# Nanobody design against a clostridial PemK/MazF toxin

The target is a type II toxin-antitoxin system PemK/MazF family toxin from Clostridia.

Target sequence: MRPPDSTTSRTGKTRNLTSFTARNGKKRTNARSGFRPGDVVVVKDMPYKDIPGGKTRPSVVLSSYEHNKARQDLVVAKISGSAVAGKWDLKIERWLEAGLKKPSKVVCDHITVVSKVSVRTIGRLDAETLAGVREKITLLFGL

Starting nanobody, numbered sequentially: DVQLVESGGGLVQPGGSLRLSCAASESISNFPSLAWYRQGPGEQRELVAVIYKTGITTYADSVKGRFTISRDNAKNMVYLLMSNLRPEDTAVYYCNRLNRGPWGQGTQVTVSS

Structure prediction before any mutation:
Amino acid sequence: MRPPDSTTSRTGKTRNLTSFTARNGKKRTNARSGFRPGDVVVVKDMPYKDIPGGKTRPSVVLSSYEHNKARQDLVVAKISGSAVAGKWDLKIERWLEAGLKKPSKVVCDHITVVSKVSVRTIGRLDAETLAGVREKITLLFGL
Amino acid sequence: DVQLVESGGGLVQPGGSLRLSCAASESISNFPSLAWYRQGPGEQRELVAVIYKTGITTYADSVKGRFTISRDNAKNMVYLLMSNLRPEDTAVYYCNRLNRGPWGQGTQVTVSS
């Protein structure tokens, strides 16, 4: 068994806790290694664009590494360059380090599914921004 | 605004344990999340651990398996239990809500061999 791991929370039940995937410390942008929560992706055959009205924007992976390994699809939230417009938006303060070309936000209630083979990784959210996205997700789903 | 006051820091040998406490000035039961951060000398503040209202916890890779965040809503307290401490854990530790200022004074943890 190898844990490119993956990941673990300690408190005795790590497999069921959400604390995982930040293992390794380094960015994993290779599609062969799998996708992790916090990865910033774009659709392979479409230019990266921030124009409303029909083009796929960058997105951040929400689904767990374990899910992404086992399935063909990713659950993602949209990323947008428009100004924060409400409680479901989360500004990405360190957008350049995340691989984005301009100041951007996560639109945390714009959740969708994309195929693993149709996207590529362009970066990754910093840990604090990813934690904030998770906070918005728990609120969105009433958890 | 909510005041969050950190305590419990100190000098500890490598391999040792320490429990940090964070006292809130008002009820924390409705806070969607609470977190511990740390800042080492000359470094940027980094997120260490998060606990969500749901009870779900997340940790930085560098502390996973060694640190445990918990909250006690009845006492308005957040804790960080640190085990198997290493010199690189030396930092000022801060408790706060996610993506929020202002910051408290923090509590110094020094791990010295």
């Amino acid at each position: 068994m190898r844990p490119p791991d993956s990941t673990t929370s300690r408190t005795g039940k790590t497999r069921n806790l959400t604390s995982f995937t930040a293992r390794n410390g380094k960015k994993r942008t290779n599609a062969r290694s799998g996708f992790r929560p916090g990865d910033v992706v774009v659709v392979k055959d479409m230019p990266y664009k921030d124009i409303p009205g029909g083009k796929t924007r960058p997105s951040v992976v929400l689904s767990s590494y374990e899910h992404n390994k086992a399935r063909q699809d990713l659950v993602v939230a949209k990323i947008s360059g428009s100004a924060v417009a409400g409680k479901w938006d989360l500004k990405i303060e360190r957008w350049l380090e995340a691989g984005l070309k301009k100041p951007s936000k996560v639109v945390c209630d714009h959740i969708t599914v994309v195929s693993k083979v149709s996207v590529r990784t362009i970066g990754r959210l910093d840990a604090e921004t990813l934690a904030g996205v998770r906070e918005k997700i728990t609120l969105l789903f009433g958890l | 605004d909510v005041q969050l006051v950190e305590s419990g820091g100190g000098l500890v040998q490598p391999g040792g344990s320490l429990r940090l406490s964070c006292a809130a000035s008002e009820s924390i039961s409705n806070f969607p999340s609470l977190a511990w951060y740390r800042q080492g000398p000359g470094e940027q503040r980094e997120l260490v651990a998060v606990i969500y209202k749901t009870g779900i916890t997340t940790y930085a890779d560098s502390v996973k398996g060694r640190f445990t965040i918990s909250r006690d809503n009845a006492k308005n307290m957040v804790y960080l239990l640190m085990s198997n401490l290493r010199p690189e854990d030396t930092a000022v530790y801060y408790c706060n809500r996610l993506n929020r200022g202002p910051w408290g004074q923090g509590t110094q943890v020094t791990v010295s061999s």

All structures and binding outcomes here are computed predictions, with no measurements behind them.

## 1. S33R, I56T, Y59N

Problem: Does this variant bind more or less avidly than the starting nanobody?

Solution: Far less avidly, by prediction, with no reliable placement on the target. Arginine replaces S33 in CDR1, which hydrogen-bonds to target E135, while I56 and Y59 in CDR2 have no lasting contacts. Crowding at 33 is plausible but untested alone.

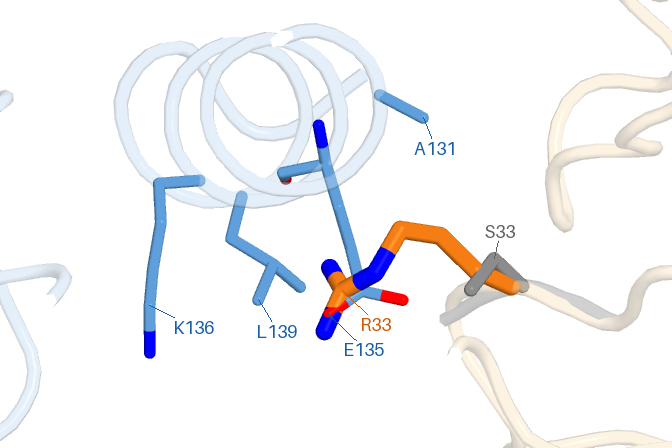
S33R near target A131, E135 and L139, with the old side chain gray, the new one orange and target residues blue. The close-ups each come from a single predicted structure, whose polar contacts are dashed; a bond that most other predictions lack is treated as absent in the text.

## 2. P32K, Y52K, N99H

Problem: Do these substitutions represent an improvement in binding?

Solution: No, a large predicted regression, leaving the binding mode uncertain. Three contacts change together: P32 against target E135 and L139, Y52 against A131, R134 and E135, and N99 against E128. Blame cannot be apportioned.

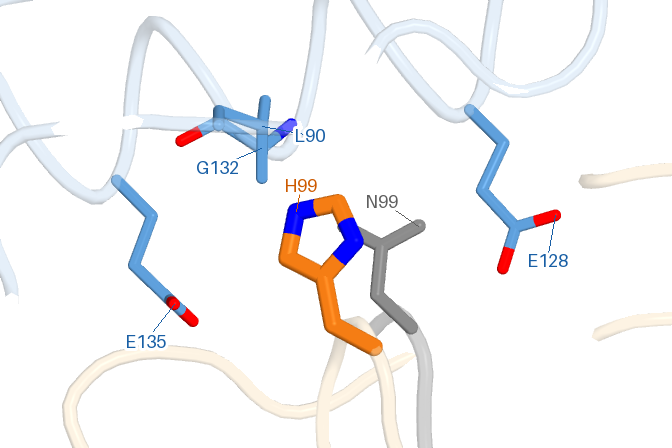
N99H near target L90, E128 and G132.

## 3. Y52F

Problem: Following Y52F, how does the binder compare with the incumbent, the best design so far?

Solution: It is predicted to bind comparably, so Y52 stays. Removing the hydroxyl costs this CDR2 residue its hydrogen bond to the backbone of target A131, but the ring still rests against R134 and E135. That seems sufficient here.

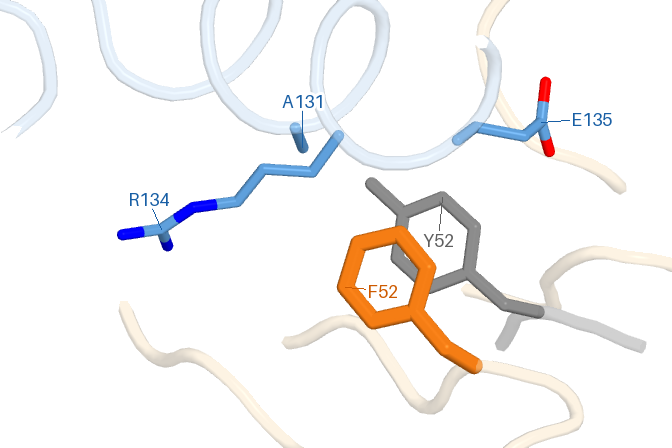
Y52F with target A131, R134 and E135.

## 4. N99F

Problem: Does N99F strengthen or weaken the complex?

Solution: It strengthens the modelled complex and becomes the incumbent. In CDR3, asparagine contacts only target E128, including through a backbone hydrogen bond. Phenylalanine lacks that bond in this model but reaches L90 and G132 as well as E128. Burying more nonpolar surface probably explains the gain.

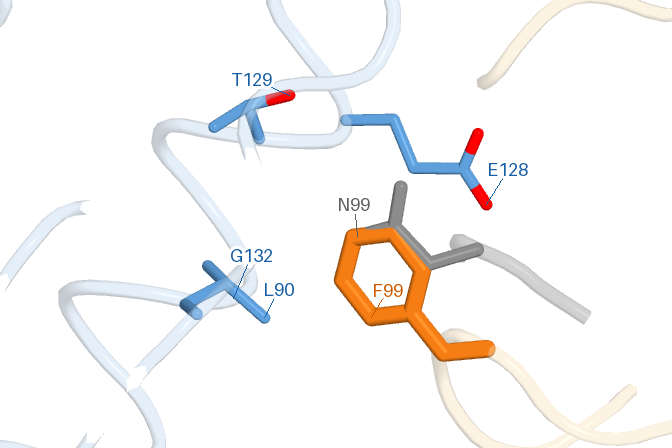
N99F among target L90, E128, T129 and G132.

## 5. T58D

Problem: What's the binding outcome of T58D?

Solution: A predicted improvement, and D58 is carried forward. Threonine at this CDR2 position only grazes target R134, whereas aspartate settles against it in a salt bridge, the likely benefit. As the binder repositions, its T54 gains target T138 and its F99 loses G132.

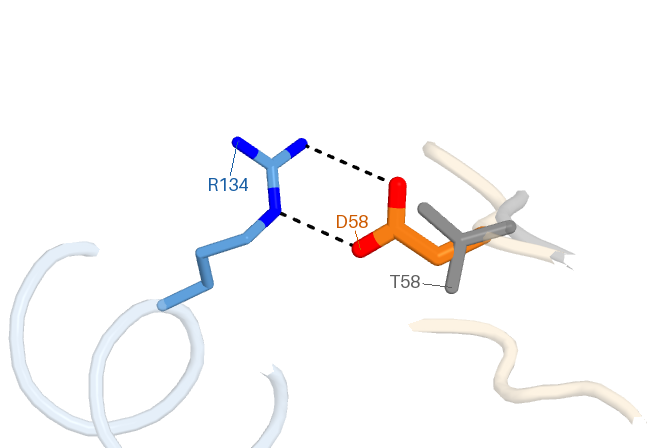
T58D beside target R134.

## 6. T54G

Problem: Does the T54G variant bind more or less avidly than the incumbent?

Solution: About equally avidly, by prediction, so T54 stays. This CDR2 threonine lies against target T138 and L143. Glycine trades that packing for a backbone-to-backbone hydrogen bond with L143, and binder F99 regains target G132. These changes may cancel.

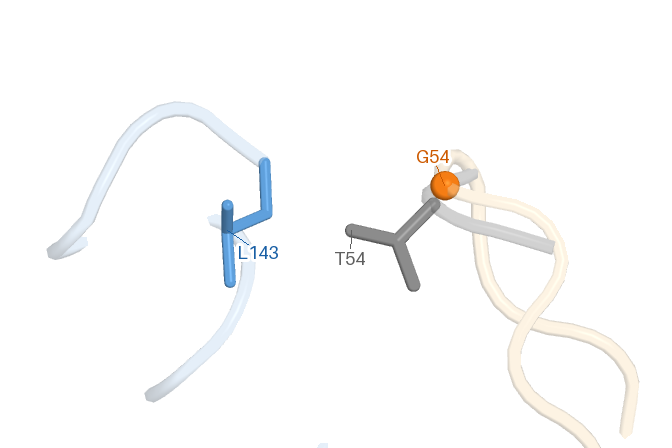
T54G beside target L143.

## 7. G101S

Problem: Does G101S improve binding?

Solution: No; computed binding is essentially unchanged, and the incumbent stands. Neither residue at this CDR3 position keeps contact with the target.

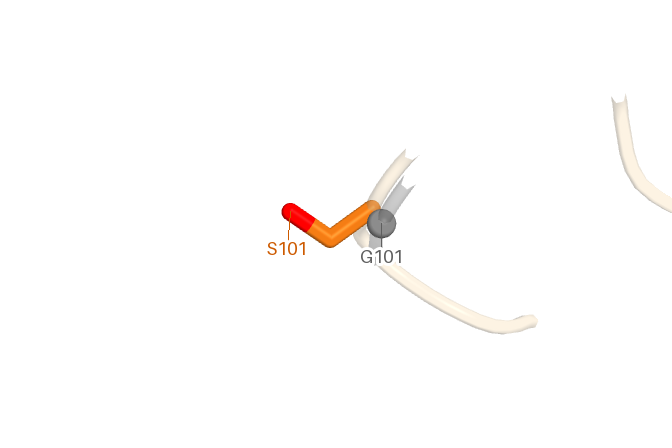
G101S, with no target residue close enough to draw.

## 8. Y52R

Problem: Following Y52R, how does the binder compare with the incumbent?

Solution: It is predicted to bind far worse and cannot be placed reliably. Arginine gives up tyrosine's ring and its hydrogen bond to target A131, and may bring positive charge too near target R134.

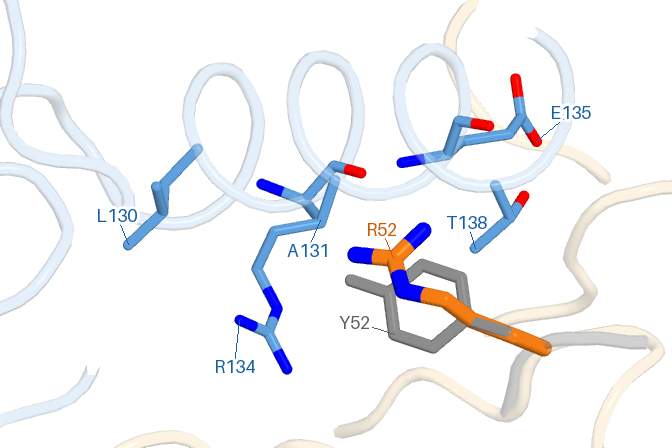
Y52R near target A131, R134, E135 and T138.

## 9. Y52W

Problem: Does Y52W strengthen or weaken the complex?

Solution: It greatly weakens the predicted complex, whose arrangement becomes uncertain. Aromatic character is evidently not enough. Tryptophan may be too wide for the space tyrosine fills against target A131, R134 and E135.

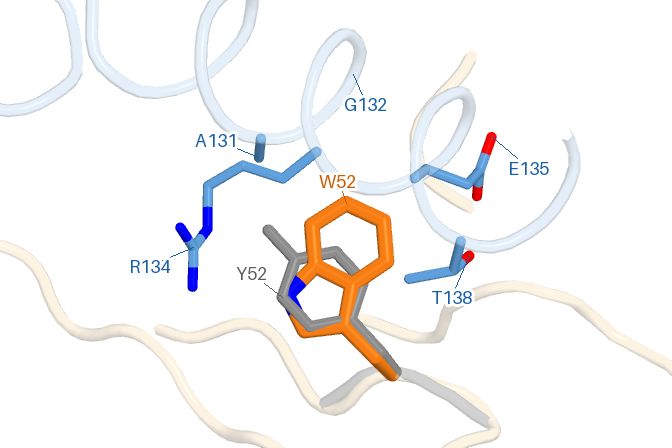
Y52W near target A131, R134, E135 and T138.

## 10. T54L

Problem: What's the binding outcome of T54L?

Solution: A predicted reduction. Leucine keeps threonine's contact with target L143 but loses T138 as the binder moves. Since glycine is tolerated, the extra bulk is a likelier cause than the lost contact alone.

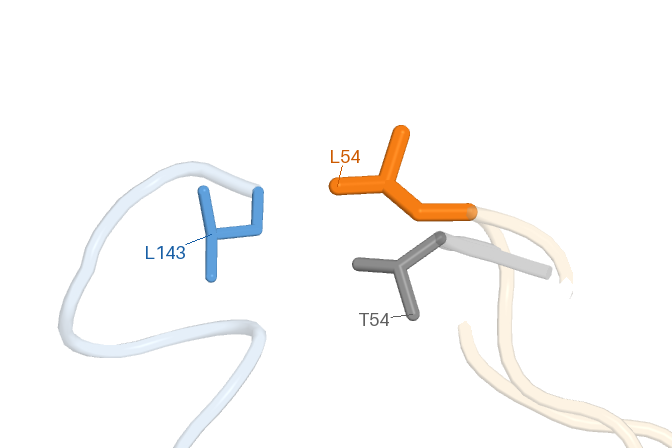
T54L beside target L143.

## 11. N30S, T54G, G101S

Problem: Does this variant bind more or less avidly than the incumbent?

Solution: More avidly, by prediction, and all three substitutions are kept. Positions 30, in CDR1, and 101 remain without steady contacts. G54 merely brushes target L143, while the binder resettles so that its Y52 reaches target T138 and its F99 regains G132. T54G and G101S are each neutral alone and N30S is never isolated, so none can claim the credit.

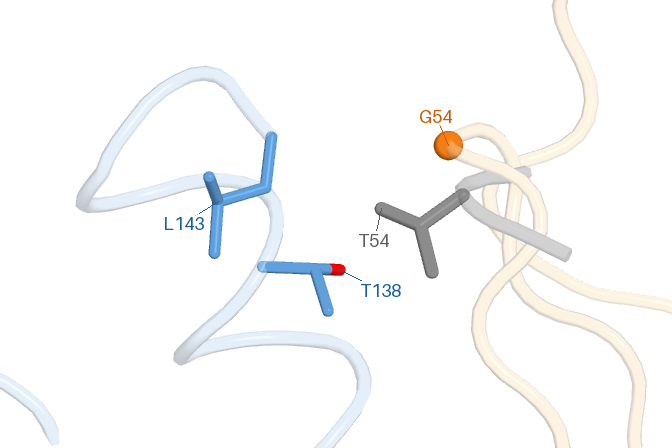
T54G with target T138 and L143.

## 12. D58S, L98Y, F99V

Problem: Do these substitutions represent an improvement?

Solution: No, a large predicted regression, with no dependable binding mode. Serine cannot form the salt bridge to target R134, tyrosine enlarges the CDR3 leucine lying against A131 and E135, and valine shortens the reach toward L90. Any of these could contribute.

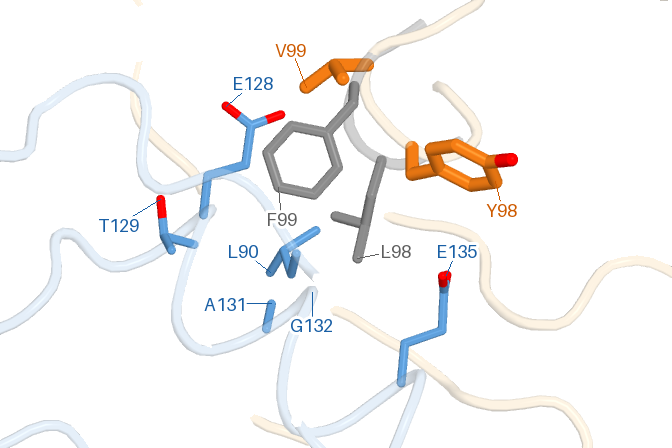
L98Y and F99V near target L90, E128, A131 and E135.

## 13. G54K, L98Y, F99R

Problem: Following these substitutions, how does the binder compare with the incumbent?

Solution: It is predicted to bind far worse, in an uncertain orientation. Charged side chains replace G54, near target L143, and F99, against target L90, both nonpolar neighbors. L98Y again accompanies a large loss but is never tested alone.

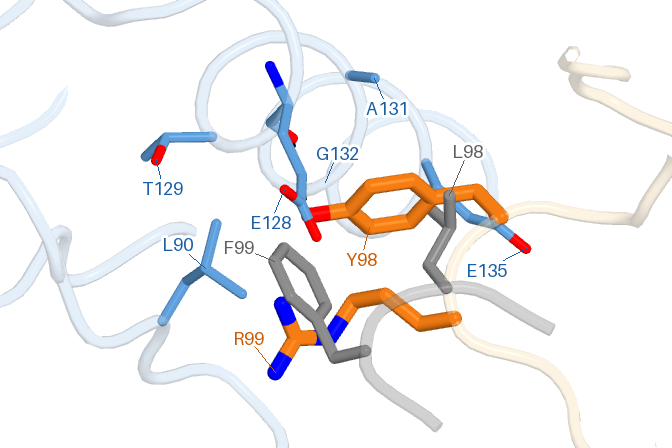
L98Y and F99R near target L90, E128, A131 and E135.

## 14. Y52F

Problem: Does Y52F strengthen or weaken the present incumbent's complex?

Solution: It weakens it, by prediction. The ring keeps target A131, R134 and E135 but loses T138 and the hydrogen bond to A131. Binder D58 also lies less closely against target R134. The same substitution is neutral in variant 3, so the hydroxyl's value seems to depend on the surrounding design.

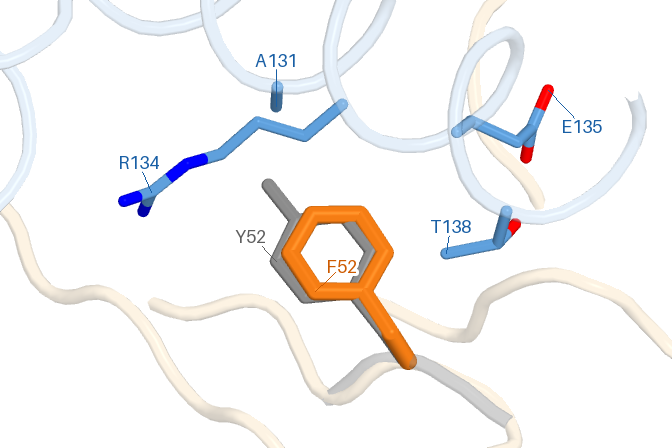
Y52F with target A131, R134, E135 and T138.

## 15. Y52L

Problem: What's the binding outcome of Y52L?

Solution: A predicted reduction. Leucine retains target R134 and E135 but loses T138 and A131, hydrogen bond included. Binder V50 picks up A131, apparently too little compensation, and D58 again loses its packing against R134.

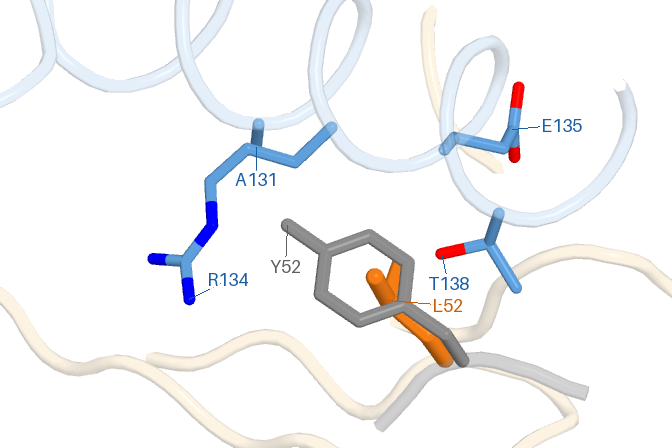
Y52L with target A131, R134, E135 and T138.

## 16. I56S

Problem: Does the I56S variant bind more or less avidly than the incumbent?

Solution: Less avidly, by prediction. Isoleucine lightly touches target R134 and T138, while serine holds neither. Binder L47 gains target E128, but Y52 loses T138, suggesting that I56 helps position its CDR2 neighbor.

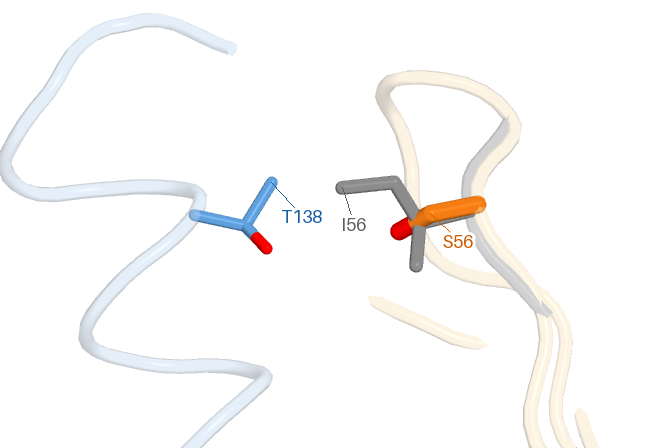
I56S near target T138.

## 17. S33R, Y52W, G54I

Problem: Do these substitutions improve binding?

Solution: No, a large predicted regression, without a trustworthy placement. All three add bulk: at S33, facing target E135, at Y52, against A131 and R134, and at G54, near L143. Y52W is severely damaging alone and could suffice.

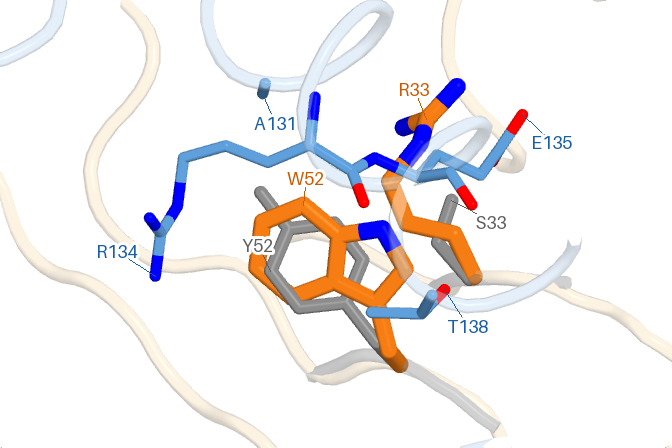
Y52W and S33R near target A131, R134, E135 and T138.

## What this target wants

The best design is variant 11, carrying N30S, T54G, T58D, N99F and G101S. It is predicted to bind far better than the start, with a confidently modelled interface.

Final sequence: DVQLVESGGGLVQPGGSLRLSCAASESISSFPSLAWYRQGPGEQRELVAVIYKGGITDYADSVKGRFTISRDNAKNMVYLLMSNLRPEDTAVYYCNRLFRSPWGQGTQVTVSS

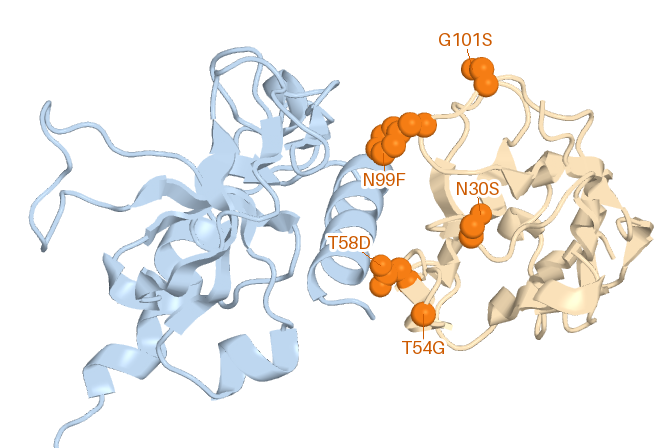
The final complex, with the target pale blue, the binder pale orange and substituted side chains as orange spheres.

The predictions favor a binder that lies along the target's helical stretch from A127 to L139 and extends to L90 and L143. The clearest gains come from phenylalanine at binder position 99, covering target L90, E128 and G132, and aspartate at 58, pairing with target R134. Position 52 favors tyrosine, whose ring fits against the helix while its hydroxyl bonds to the target's A131 backbone. Isoleucine outperforms serine at 56, and 54 suits a small residue.

Binder S33 and Y37 hydrogen-bond to target E135 and E128, respectively. Binder P32 adds packing against target E135 and L139, L47 against A127, and L98 against A131 and E135. None of these five is varied alone, so their preferences remain open.

The predictions argue most strongly against arginine or tryptophan at 52, and also against phenylalanine or leucine there in the final design, leucine at 54 and serine at 56. Combinations that enlarge 33 or 98 fare badly too, though the responsible substitutions are unresolved.